Engineer: The target is the molybdopterin synthase sulfur carrier subunit from Planctomycetota: MEVQVRLFAGFREGRFNRRAVEVPDGSCLGDLFEQLDLPKGRATIRMVNGRHAELDCPLAADDVVAIFPAIAGG

The starting nanobody is: QVQLVESGGGLVQAGGSLRLSCAASGSGFIIDLIGWYRQAPGKQRDFLAVIDLDGDIYYADSVKGRFTISRDNAKNTAYLQMNSLKVEDTAVYYCAALVVFPRLKSYWGQGTQVTVSS

All structures and binding outcomes here come from computation, not measurement.

The first variant puts isoleucine in place of the binder's Asp56, phenylalanine in place of Tyr58 and phenylalanine in place of Ser106. What happens?

Analyst: Asp56 forms salt bridges with target Arg6, Arg12 and Arg18, while Tyr58 and Ser106 hydrogen-bond to the target backbone at Gly50 and Ala72, respectively. The variant is predicted to bind worse, with no reliable placement. Losing those polar groups may explain it.

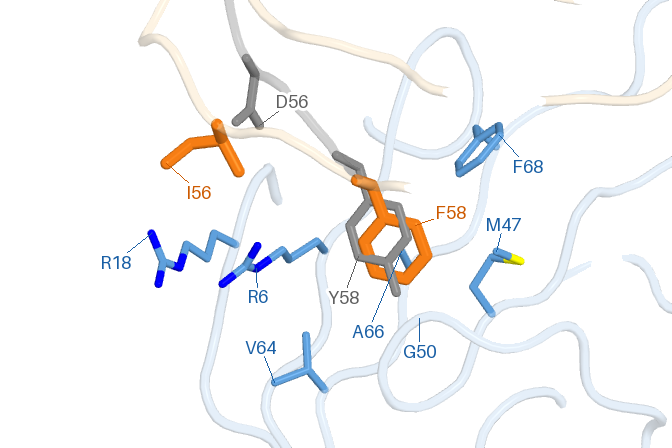
Phenylalanine 58 and isoleucine 56 (orange) replace the old side chains (gray) near target Arg6, Arg18 and Gly50 (blue). Here and below, any dashes link polar atoms that lie close in one sampled model; only those that persist from model to model count as bonds in the text.

Engineer: What about valine in place of Leu33, in CDR1?

Analyst: Leu33 rests against target Phe8, Ala9 and Pro69. Valine is predicted to weaken binding. No dependable pose emerges; the shorter side chain probably cannot fill this nonpolar patch.

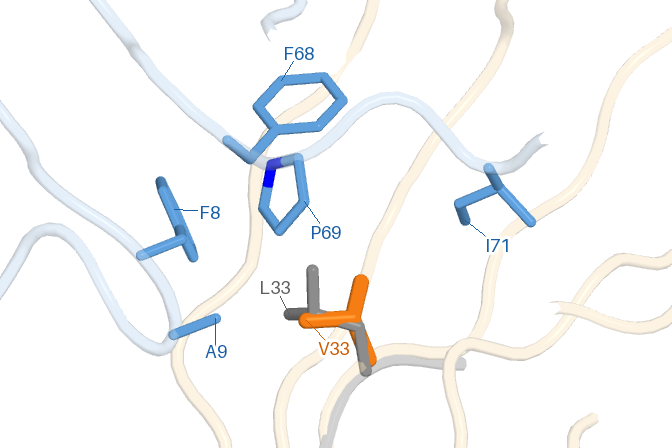
Valine replaces Leu33 near target Phe8, Ala9 and Pro69.

Engineer: And threonine in place of Arg103, in CDR3?

Analyst: Arg103 has no lasting contact with the target. Predicted binding is essentially unchanged, so the parent stays. Threonine finds no partner either, which likely explains the indifference.

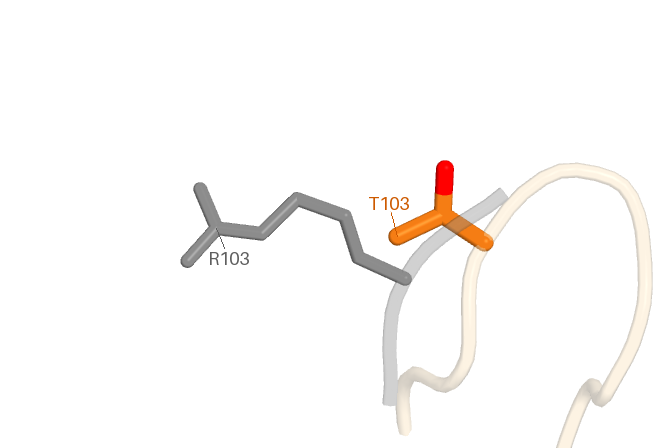
Threonine replaces Arg103, with no target residue near enough to draw.

Engineer: Methionine in place of Val50, with lysine for Tyr58 and threonine for Ser106?

Analyst: Val50 touches target Phe68, Tyr58 lies against target Phe8, Met47 and Ala66, and Ser106 meets target Ile71. This combination is predicted to bind worse. Its placement is uncertain, but lysine's charge plausibly suits that greasy surface poorly.

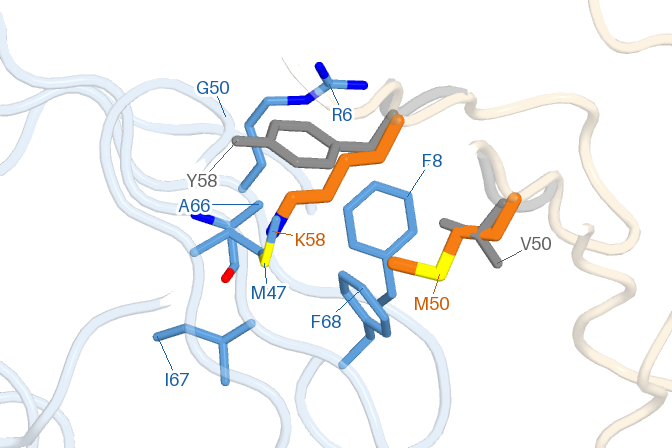
Lysine 58 and methionine 50 are overlaid on the parent's pose near target Phe8, Met47 and Phe68.

Engineer: Tyrosine in place of Leu33, proline for Asp56 and arginine for Ala96?

Analyst: Leu33 and Asp56 both contact target Phe8, and Ala96 sits against target Ile71. Together the substitutions are predicted to weaken binding, leaving no convincing pose. Crowding and lost salt bridges are both possible causes.

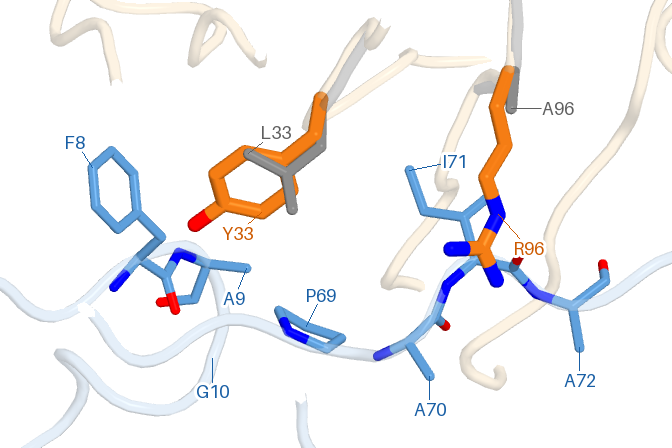
Tyrosine 33 and arginine 96 are overlaid on the parent's pose near target Phe8, Pro69 and Ile71.

Engineer: How about glutamine in place of Tyr58, isoleucine for Tyr59 and valine for Ala96?

Analyst: Tyr58 covers the patch around target Met47, Tyr59 grazes target Gly50, and Ala96 meets target Ile71. The variant is predicted to bind worse. Its geometry is unresolved, though losing Tyr58's broad ring is a reasonable suspect.

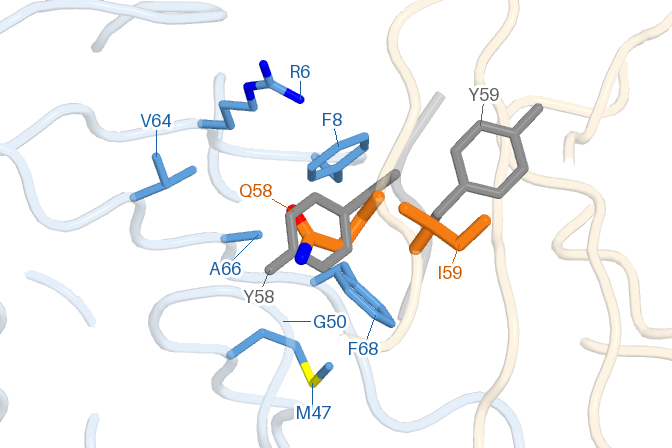
Glutamine 58 and isoleucine 59 appear near target Phe8, Met47 and Gly50.

Engineer: Asparagine in place of Asp56, glutamine for Tyr58 and tyrosine for Ala96?

Analyst: The originals engage the target's three arginines, Met47 patch and Ile71, respectively. These changes are predicted to weaken binding, and no trustworthy pose results. Asparagine keeps aspartate's shape without its charge, which could matter, but the effects cannot be separated.

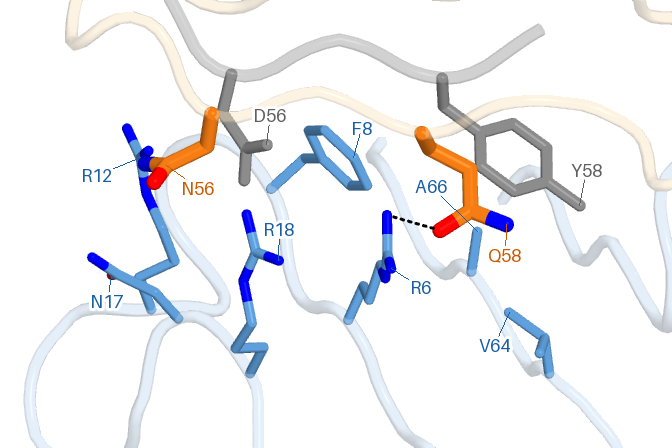
Glutamine 58 and asparagine 56 appear near target Arg6, Arg12 and Arg18.

Engineer: What about isoleucine in place of Val50, in CDR2?

Analyst: Val50 leans on target Phe68. Isoleucine is predicted to strengthen binding greatly, and this variant becomes the parent. It keeps that contact and also reaches target Phe8, so its extra carbon probably fills a gap between the two aromatic rings.

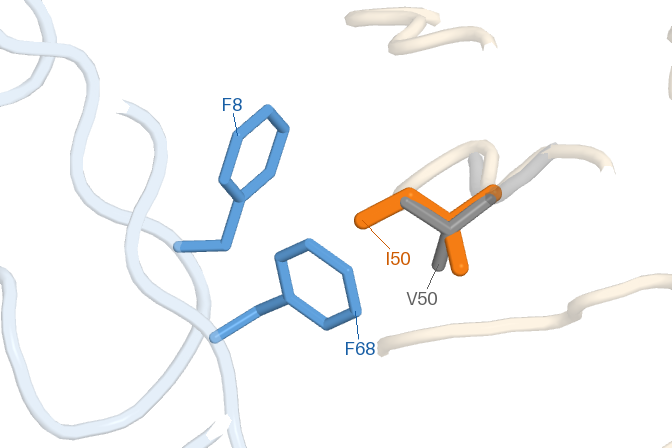
Isoleucine replaces Val50 beside target Phe8 and Phe68.

Engineer: Serine in place of Asp56, glutamate for Tyr58 and tryptophan for Ala96?

Analyst: Asp56 pairs with the target arginines, Tyr58 now touches target Arg6 as well as its patch, and Ala96 meets target Ile71. This variant is predicted to bind far worse than the new parent. With no settled pose, lost salt bridges, buried charge and excess bulk all remain candidates.

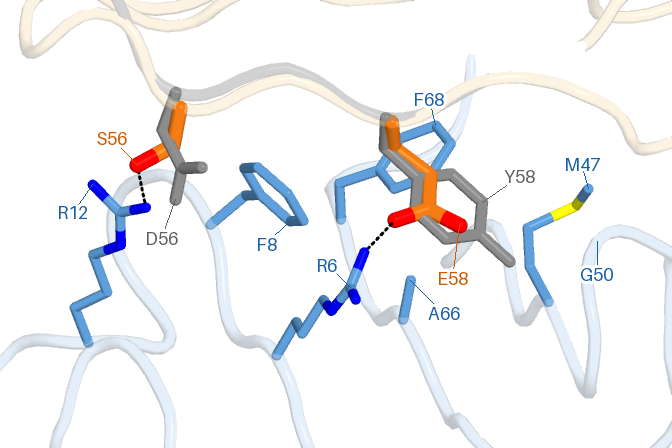
Glutamate 58 and serine 56 appear near target Arg6, Phe8 and Arg12.

Engineer: And aspartate in place of Ser106, in CDR3?

Analyst: Ser106 touches target Ile71 and hydrogen-bonds to the backbone of target Ala72. Aspartate is predicted to weaken binding. It keeps both interactions and adds packing against Ala72, so the contacts don't explain the result. Partly shielding a charge from water may be the cost.

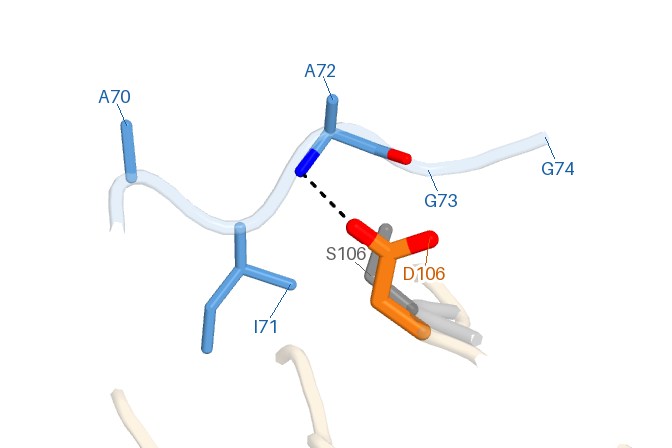
Aspartate replaces Ser106 near target Ile71 and Ala72.

Engineer: Phenylalanine in place of both Tyr59 and Leu98, with lysine for Ser106?

Analyst: Tyr59 brushes target Gly50, Leu98 rests on target Pro69, and Ser106 bonds to target Ala72. The variant is predicted to bind much worse. Phe98 additionally reaches target Ala9, and Lys106 bonds to the target backbone at Ala70 instead. Meanwhile, binder Trp108 loses its hydrogen bonds to target Ile71 and Ala72 and its contact with target Gly73. The larger side chains may displace the target's tail.

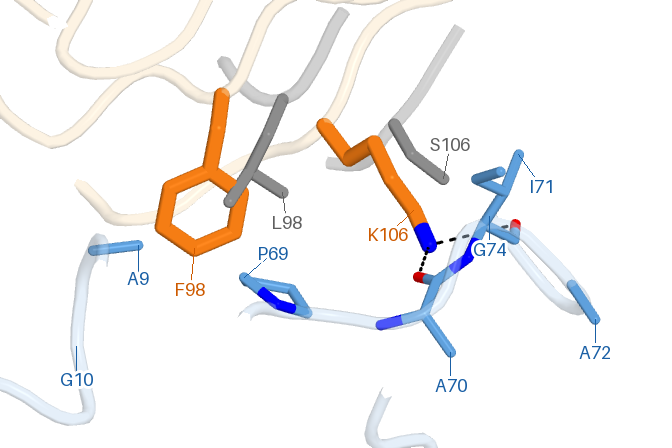
Lysine 106 and phenylalanine 98 appear near target Ala9, Pro69 and Ala70.

Engineer: What does glycine in place of Asp56 do?

Analyst: Asp56, in CDR2, bridges to all three target arginines and contacts target Phe8. Glycine is predicted to weaken binding. It only skims Phe8, and binder Leu33 loses target Phe8 and Ala9. Binder Asp54 gains a salt bridge with target Arg12, apparently too little to compensate.

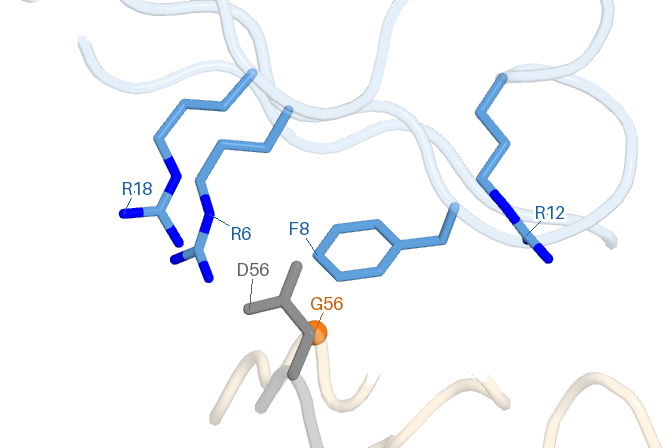
Glycine replaces Asp56 near target Arg6, Phe8, Arg12 and Arg18.

Engineer: Lysine in place of Leu33, phenylalanine for Tyr58 and valine for Ser106?

Analyst: Leu33 and Tyr58 share target Phe8, and Ser106 bonds to target Ala72. The set is predicted to weaken binding sharply, with no credible placement. A charge on a nonpolar patch and two missing hydroxyls could each contribute.

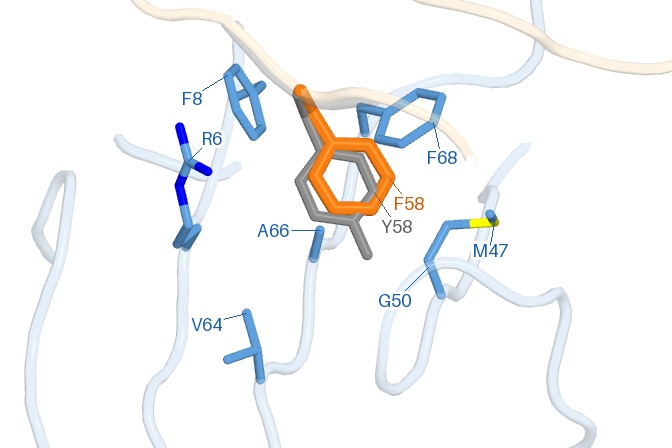
Phenylalanine 58 is overlaid on the parent's pose near target Phe8, Met47 and Gly50.

Engineer: Threonine in place of Ile57, aspartate for Leu104 and glycine for Ser106?

Analyst: Ile57's backbone hydrogen-bonds to target Arg6, Leu104 has no stable partner, and Ser106 engages target Ile71 and Ala72. This variant is predicted to bind better and becomes the parent. Thr57 keeps the backbone bond, Asp104 finds no steady partner, and Gly106 only grazes the tail. Binder Trp108 also stops packing against target Ala72. These contacts don't account for the gain, and no single substitution can take credit.

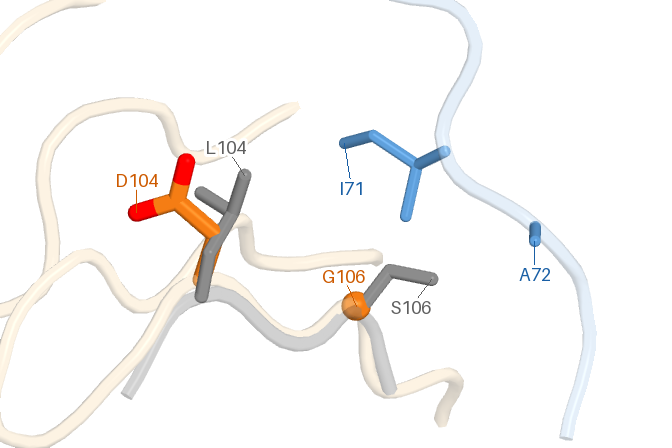
Glycine 106 and aspartate 104 are shown with target Ile71 and Ala72.

Engineer: Histidine in place of Leu33, aspartate for Ala96 and leucine for Gly106?

Analyst: Leu33 covers target Phe8, Ala9 and Pro69, while Ala96 and, faintly, Gly106 touch target Ile71. The result is predicted to bind far worse. No clear pose forms, perhaps because polar groups now face nonpolar surfaces.

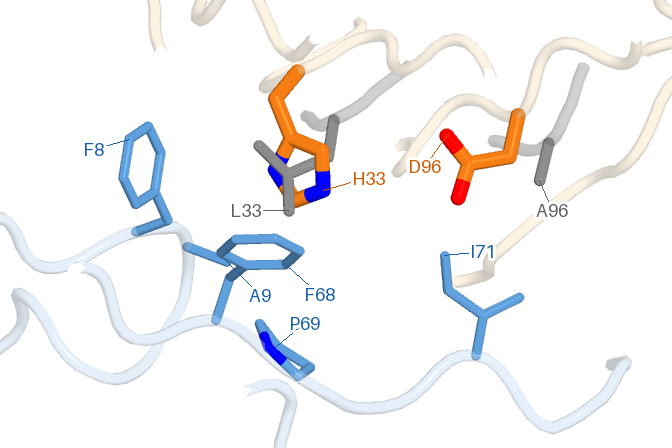
Histidine 33 and aspartate 96 appear near target Phe8, Pro69 and Ile71.

Engineer: Alanine in place of Asp32, glutamine for Asp56 and isoleucine for Leu98?

Analyst: Asp32 touches target Ala9, Asp56 holds the target arginines, and Leu98 contacts target Pro69 and Ile71. These substitutions are predicted to weaken binding greatly. Ala32 loses its contact, Ile98 keeps both, and Gln56 bonds to the target backbone at Leu7 while touching target Phe8 and Asn17. Binder Asp52 and Asp54 gain contacts, but these probably cannot replace Asp56's salt bridges.

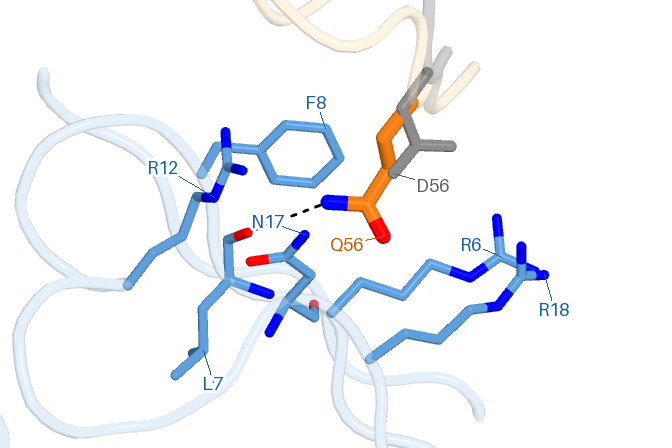
Glutamine replaces Asp56 near target Leu7, Phe8 and Asn17.

Engineer: Which design comes out best?

Analyst: The one carrying Ile50, Thr57, Asp104 and Gly106. It is predicted to bind far better than the start, with moderate confidence in its interface: QVQLVESGGGLVQAGGSLRLSCAASGSGFIIDLIGWYRQAPGKQRDFLAIIDLDGDTYYADSVKGRFTISRDNAKNTAYLQMNSLKVEDTAVYYCAALVVFPRDKGYWGQGTQVTVSS

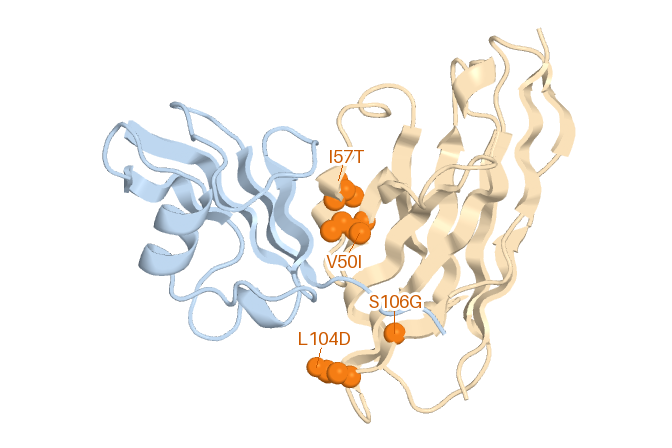
The final complex shows the target in pale blue, the binder in pale orange and the substituted side chains as orange spheres.

Engineer: What does this target want from a binder?

Analyst: The predictions favor closely fitted nonpolar side chains around target Phe8, Phe68 and Pro69: isoleucine at binder position 50 and leucine at 33, each preferred over valine. They also favor aspartate at 56, facing the target arginines. Tyrosine at 58 and alanine at 96 look worth keeping, though they change only alongside other positions. Along the target's tail, the preference seems to be for a small, uncharged residue at 106 and intact hydrogen bonds from binder Trp108. The predictions argue against removing the charge at 56 and, less directly, against adding charge to the nonpolar patches or bulk beside the tail.